Designing a nanobody against a DUF1330 protein

The surface this nanobody covers joins a stretch of β-sheet to a neighbouring helical patch. It offers hydrophobic side chains to pack against and backbone groups to hydrogen-bond with. The target is a DUF1330 domain-containing protein from Pseudomonadota.

Target sequence: MSIEPTDEQLAALVERDGGGPINMLNLLKFKDLATYPDGSDADLSGRDAYLRYGVKVAELIAALGGAFVFSSEANTLVVGQSDLDWDMVVIVNYPSVQAFLEMTESQAYQDLYVHREAGLESQILLQC

Starting nanobody: QVQLVESGGGSVQAGGSLRLSCAASGSISSIMSMGWFRQAPGKEREGVAALLTFFGITYYADSVKGRFTVSLDNAKNTVYLQMNSLKPEDTALYYCAAAKRGYNNVLNPKLYDYWGQGTQVTVSA

Predicted structure:
């Protein structure tokens, strides 16, 4: 459903910041097919469109001192309820909330955003 | 459900180069990590080079940094190991491996689910 934080969520992230390293837990749901604004690559899967963003943002994350902690297909929901069958789980470590926010505000990140939007249907991002 | 087929092994003199290939087939969309491991006679299997397949991040054992390069061709679902400046201590049976989960310690062989049969690399002095 949503791939963008609300102003309230961003404010809470900053307000609760303890100043140290954080983990970002991602649940990702990919579109069946990519939806680029210019209509290009209409036969490309959403997963493969998101991959264009993923490989490049991984470079940005590494450059700022972040690391990938865990990744996997999302398989079986054992407890709880969800309207979506999530496709993938990823946990990323960042040196700080500030490092994460600076990356997302950077021009390098913004240049990749079109691929994320084209491929991603919904996301949960939970700071740990 | 995943099959891995290695090729490119052989014999070479010290200072030489070899390129190993590993073609993956089957349920490959679930694979989050792929890499190369090696085992010399009387030694434990050790990680050589690996990558997170979805994110393209590579990892190398200290003993091979600067000499070996791991890469992935997504279109062919094939991982490569370019081995340059080979030394006799690189002599081993080299295995391709794949894992359904990507961990921050991608060179740990215990974390891998699928294994190839191995290809021999022999480096003579």
């Amino acid at each position: 459903m949503s791939i963008e934080p609300t102003d309230e969520q961003l404010a809470a992230l900053v307000e609760r910041d303890g100043g140290g390293p954080i983990n970002m837990l991602n649940l990702l749901k990919f579109k069946d097919l990519a939806t680029y604004p210019d209509g290009s690559d209409a036969d490309l899967s959403g997963r493969d469109a998101y991959l264009r963003y993923g490989v490049k943002v991984a470079e940005l994350i590494a450059a700022l001192g972040g690391a990938f902690v865990f990744s996997s297909e999302a398989n079986t929901l054992v407890v709880g309820q969800s309207d979506l069958d999530w496709d993938m789980v990823v946990i990323v470590n960042y040196p700080s909330v500030q490092a994460f926010l600076e990356m997302t505000e950077s021009q390098a990140y913004q240049d990749l955003y079109v691929h994320r939007e084209a491929g991603l249907e919904s996301q949960i991002l939970l700071q740990c | 459900q995943v099959q891995l087929v290695e090729s490119g092994g052989g014999s070479v003199q010290a200072g030489g180069s070899l390129r190993l290939s590993c073609a993956a087939s089957g349920s490959i969309s679930s694979i989050m990590s792929m890499g190369w491991f090696r085992q010399a006679p009387g030694k434990e299997r050790e990680g050589v080079a690996a990558l997170l397949t979805f994110f393209g991040i590579t990892y190398y054992a200290d003993s091979v940094k600067g000499r070996f390069t791991v890469s992935l061709d997504n279109a062919k679902n094939t991982v490569y190991l370019q081995m340059n400046s080979l030394k006799p201590e690189d002599t081993a049976l080299y295995y391709c491996a794949a894992a359904k989960r990507g961990y921050n310690n991608v060179l740990n062989p215990k974390l891998y689910d699928y294994w190839g049969q191995g290809t021999q690399v022999t480096v003579s002095a």

Numbering is sequential along each chain, with no antibody scheme. Every structure and every effect on binding described here is computed, not measured. Mutations are always in the nanobody, and each variant is compared with the parent sequence, the best design up to that point.

Initially, CDR1 lies against the target's Arg47, Ser71 to Glu73 and Met88. CDR2 covers a largely hydrophobic patch including target Leu51 and Phe68, while CDR3 follows the strand from target Val69 to Ser71.

Due to Phe54Trp in CDR2 and Asn104Val in CDR3, the predicted interaction is severely undermined. Phe54 originally rests against target Arg47, Tyr50, Leu51 and Met88, and Asn104 makes a backbone hydrogen bond with target Val69. The variant cannot be placed reliably, and either mutation could be responsible.

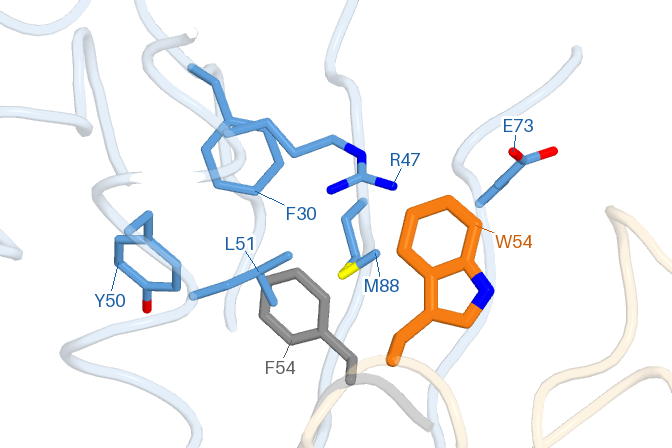
Phe54Trp near target Arg47, Tyr50, Leu51 and Met88, with the old side chain gray, the new one orange and target residues blue. Each close-up shows one of several predicted models, with close polar atoms joined by dashes; the text counts only contacts that most of the models share.

What the Phe54Pro, Arg101Lys variant does to predicted binding is improve it. Proline keeps only target Leu51, and the neighbouring Phe55 trades target Ala58 for Leu51. In CDR3, lysine lies on target Phe70 as arginine did. Proline may stiffen the loop usefully, though the mutations' effects cannot be separated. This becomes the parent sequence.

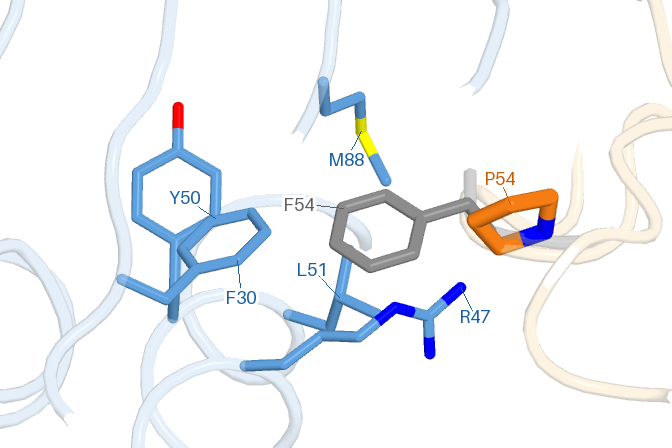
Phe54Pro near target Arg47, Tyr50, Leu51 and Met88.

Ser29Thr with Lys100Ala is worth a look, because it doesn't move predicted binding. Residue 29 in CDR1 still bonds to target Arg47 through its backbone, which threonine supplies equally well. Either side chain at CDR3 position 100 only grazes target Ser71 to Glu73. The parent sequence stays.

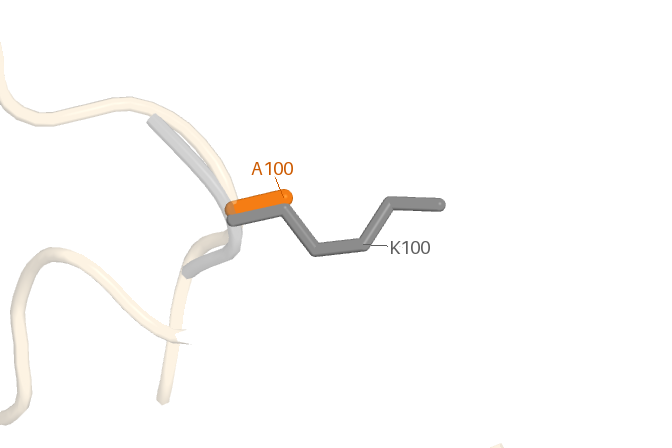
Lys100Ala, with no target residue close enough to draw.

Due to Ser30Asp and Tyr103Trp, the modelled interaction is greatly weakened. In the parent sequence, Ser30 of CDR1 skims target Glu73 and Tyr103 of CDR3 leans on target Phe70. No dependable complex emerges for the variant. Aspartate might repel the glutamate, or tryptophan might be too bulky.

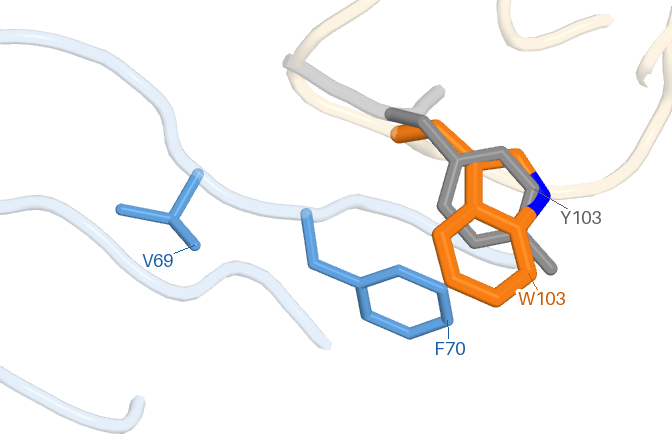
Tyr103Trp, laid onto the earlier design's pose, beside target Val69 and Phe70.

What Tyr59Gly does to computed binding is essentially nothing. This CDR2 tyrosine only brushes target Phe68. Glycine makes no lasting contact, and the binder's Leu52 also leaves that ring, so both contacts appear dispensable. The mutation is not kept.

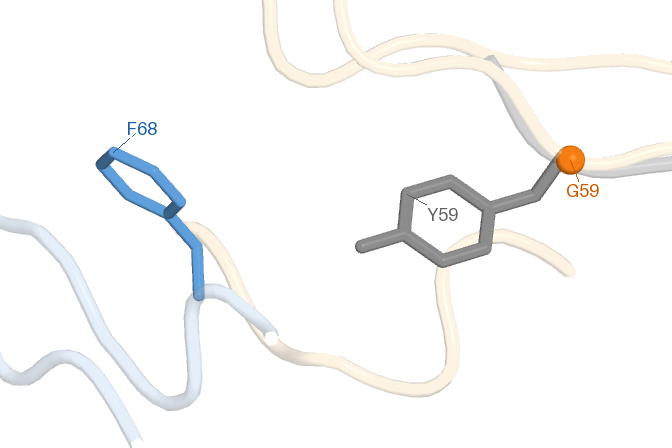
Tyr59Gly beside target Phe68.

Asn104Gly is worth a look, because it leaves predicted binding about the same. The hydrogen bond to target Val69 joins backbone to backbone, so it survives removal of the side chain. The parent sequence retains asparagine.

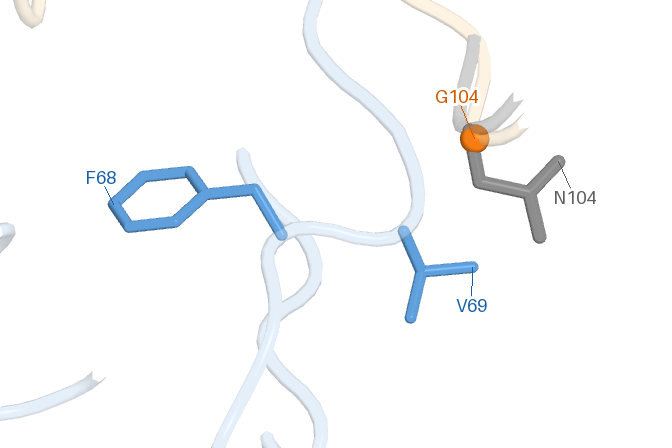
Asn104Gly beside target Phe68 and Val69.

Due to Ser29Tyr and Phe55Ile, the predicted interaction suffers badly. Tyr29 lies against target Arg47 in place of the backbone bond. Phe55 spans target Leu51, Gly54, Phe68 and Val90, whereas isoleucine reaches only Phe68. A shorter, branched side chain probably underfills this pocket, although both mutations may contribute.

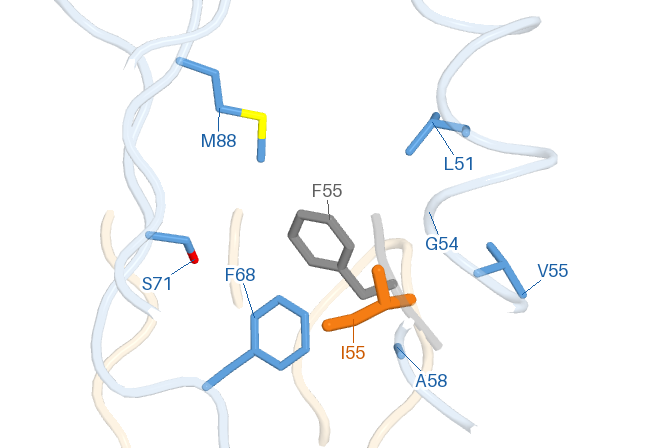
Phe55Ile among target Leu51, Gly54, Phe68 and Met88.

The Tyr59Lys, Lys101Tyr variant does essentially nothing to modelled binding and is set aside. Lys59 finds no stable partner, while Tyr101 keeps target Phe70 and adds Ser72. The binder's Met32 gains target Glu73, but Ser29 loses its bond to target Arg47 and Leu52 leaves target Phe68. Gains and losses may cancel.

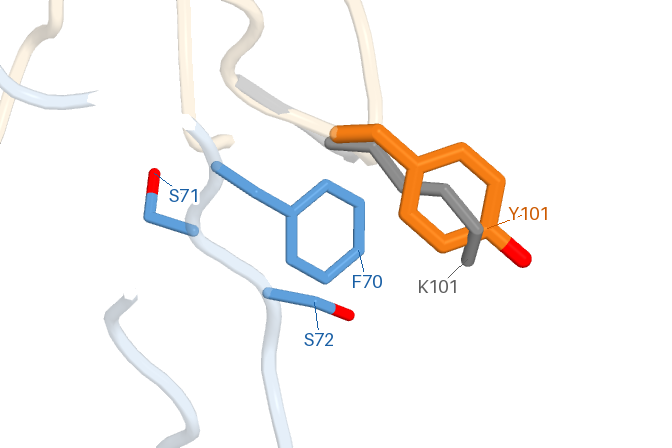
Lys101Tyr beside target Phe70, Ser71 and Ser72.

Gly102Phe is worth a look, because it improves predicted binding. This CDR3 glycine offers only a backbone hydrogen bond with target Ser71. Phenylalanine preserves it and lays a ring along target Phe68 to Ser71, while the binder's Phe55 gains target Met88. The ring plausibly buries surface that glycine left uncovered. The mutation joins the parent sequence.

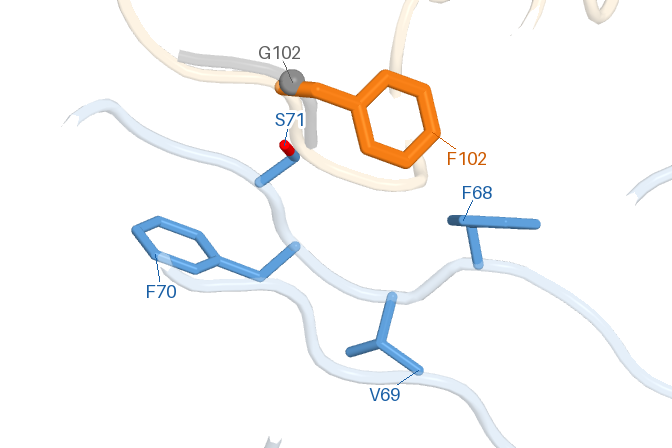
Gly102Phe along target Phe68, Val69, Phe70 and Ser71.

Due to Phe55Trp and Tyr103Val, the computed interaction is sharply undermined. Tryptophan keeps the pocket contacts and adds target Tyr50 and a hydrogen bond to Ser71, and valine still meets target Phe70. However, Asn104 loses its backbone bond with target Val69. Either mutation may disturb CDR3, and extra contacts do not guarantee a better fit.

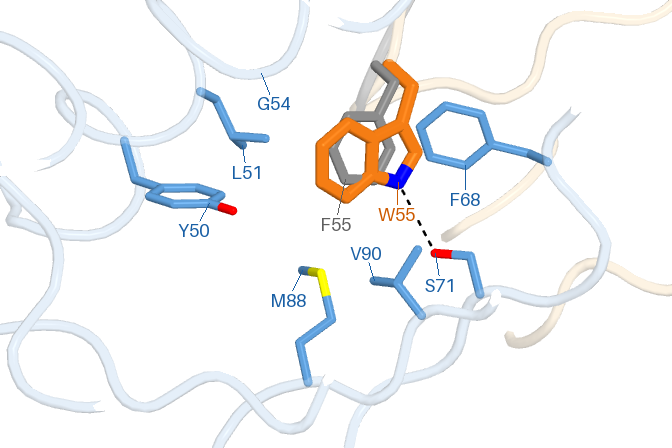
Phe55Trp among target Tyr50, Leu51, Phe68, Ser71, Met88 and Val90.

What Leu52Asn with Lys101Ile does to predicted binding is negligible. In CDR2, residue 52 exchanges packing on target Phe68 for a hydrogen bond to Ser71. Ile101 covers target Phe70 and Ser72, Met32 reaches target Glu73, and Asn104 settles against target Val69. Position 101 seems to need no positive charge. Neither mutation is kept.

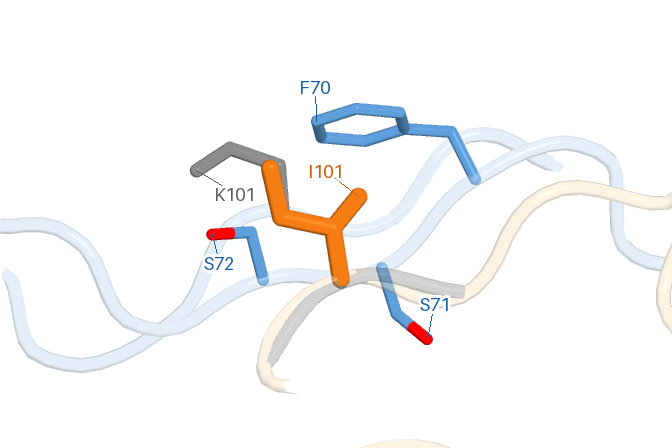
Lys101Ile beside target Phe70, Ser71 and Ser72.

Met32His in CDR1 is worth a look, because it hardly moves modelled binding. Histidine keeps methionine's packing against target Ser71, Ser72 and Met88, adding hydrogen bonds to Ser71 and the backbone of Ser72 and Glu73. These may only repay the cost of stripping water from polar groups. The parent sequence is unchanged.

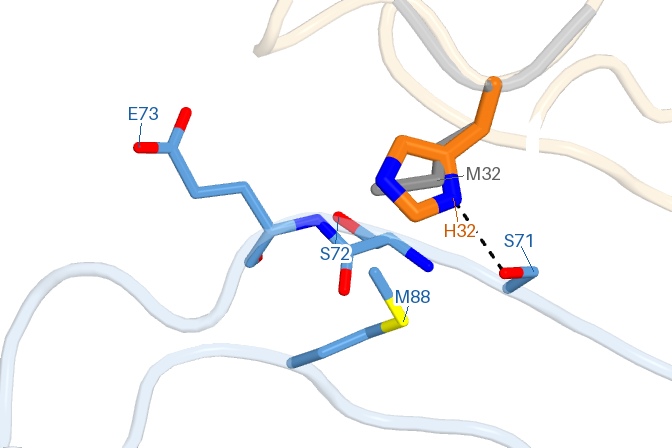
Met32His among target Ser71, Ser72, Glu73 and Met88.

With Leu52Asn alone, the predicted interaction is undisturbed. Where leucine rests on target Phe68, asparagine merely grazes Phe68 and Ser71, and the binder's Phe102 stops packing against that serine. Position 52 again looks tolerant, and leucine stays.

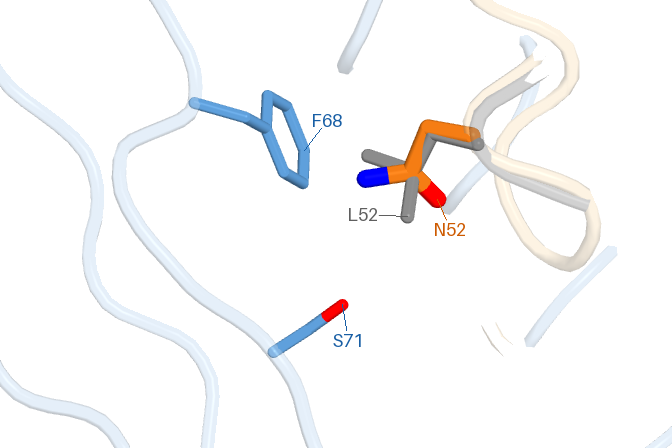
Leu52Asn beside target Phe68 and Ser71.

What the Met32His, Ile57Val variant does to predicted binding is strengthen it. Histidine makes the same hydrogen bonds as before, while the smaller valine in CDR2 keeps target Phe68 and gives up Ala58. Since Met32His alone was neutral, the gain points to Ile57Val or the combination, though the contacts do not show why. Both enter the parent sequence.

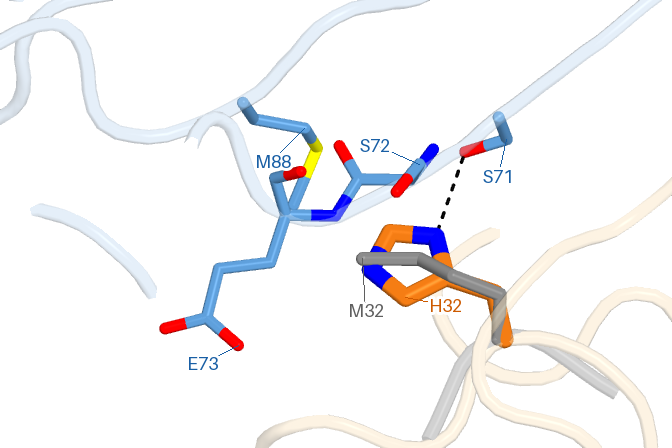
Met32His, from the variant with Ile57Val, among target Ser71, Ser72, Glu73 and Met88.

Phe102Trp with Asn104Gly is worth a look, because it impairs computed binding. Tryptophan keeps the backbone bond with target Ser71 and adds a bond to the backbone of Phe68, but its packing shrinks to Phe68 alone. Gly104 no longer bonds to target Val69. Glycine was tolerated earlier, so the larger ring is the likelier cause.

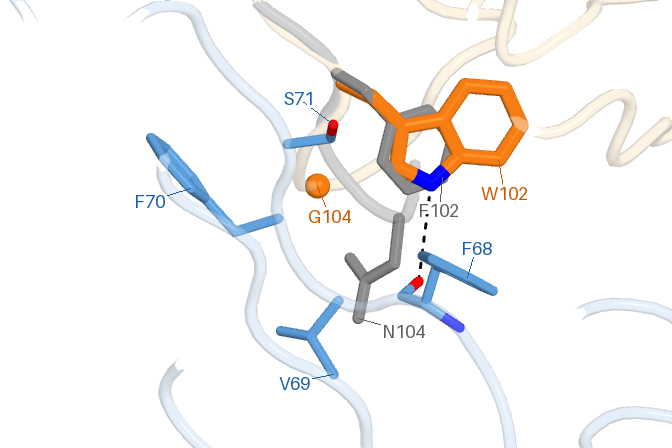
Phe102Trp and Asn104Gly along target Phe68 to Ser71.

Due to His32Thr and Tyr103Leu, the predicted interaction is heavily undermined. The mutations remove the histidine bonded to target Ser71 through Glu73 and the ring lying on target Phe70, and the model finds no convincing arrangement. Every replacement of Tyr103 has accompanied a large decline, though never as the sole mutation.

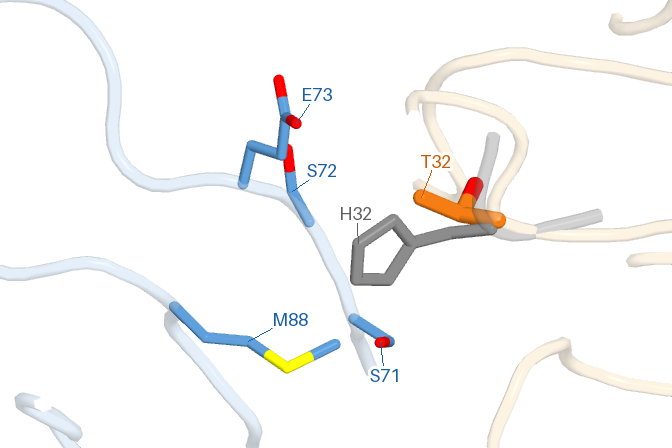
His32Thr near target Ser71, Ser72, Glu73 and Met88.

What His32Asn does to modelled binding is essentially nothing. Asparagine still bonds to and touches target Ser71 but gives up Ser72, Glu73 and Met88, the last of which the binder's Pro54 picks up. Histidine's wider network therefore seems optional, although it stays in the parent sequence.

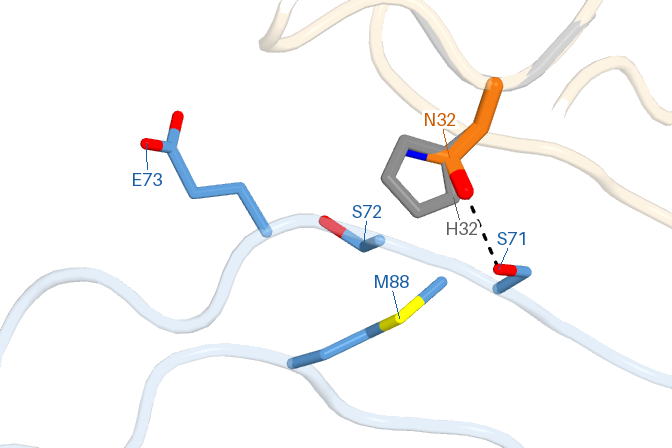
His32Asn near target Ser71, Ser72, Glu73 and Met88.

Phe55Leu with Asn104Gly is worth a look, because it greatly impairs predicted binding. The parent sequence has Phe55 among target Leu51, Gly54, Phe68, Met88 and Val90, and Asn104 bonded to target Val69, whereas the variant has no trustworthy placement. Losing the ring is the stronger suspect, since Asn104Gly alone was harmless in an earlier background.

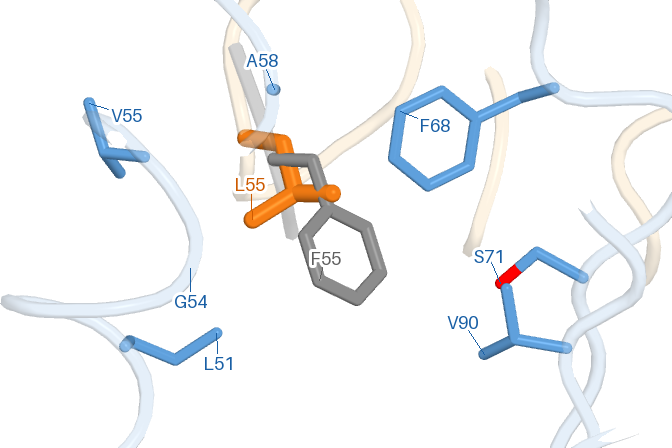
Phe55Leu near target Leu51, Gly54, Phe68 and Val90.

The best design carries Met32His, Phe54Pro, Ile57Val, Arg101Lys and Gly102Phe. Its interface is modelled with confidence, and it is predicted to bind far better than the starting nanobody.

Final nanobody: QVQLVESGGGSVQAGGSLRLSCAASGSISSIHSMGWFRQAPGKEREGVAALLTPFGVTYYADSVKGRFTVSLDNAKNTVYLQMNSLKPEDTALYYCAAAKKFYNNVLNPKLYDYWGQGTQVTVSA

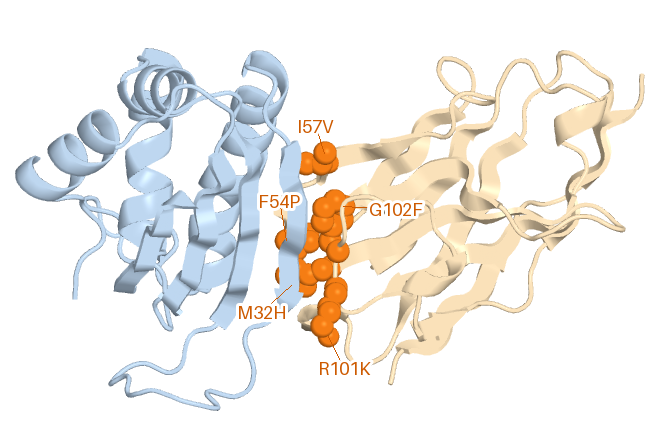
The final complex, with the target pale blue, the binder pale orange and side chains that differ from the start as orange spheres.

For this target, the predictions favor aromatic packing together with backbone pairing along the strand. They favor phenylalanine at binder position 55, in the pocket around target Leu51, Phe68, Met88 and Val90, and tyrosine at 103, against target Phe70, although both preferences rest on double mutants. The clearest single gain is phenylalanine at 102, covering target Phe68 to Ser71. The backbones of binder residues 102 and 104 are best kept bonded to target Ser71 and Val69.

Around this core, binder position 32 accepts methionine, histidine or asparagine beside target Ser71, and 101 accepts charged, aliphatic or aromatic side chains against target Phe70. Proline at 54 and valine at 57 each belong to a favorable pair, while 52, 59 and 100 appear forgiving. The predictions discourage shrinking the rings at 55 and 103, and every variant introducing tryptophan, whether at 54, 55, 102 or 103, fares worse, albeit always alongside another mutation.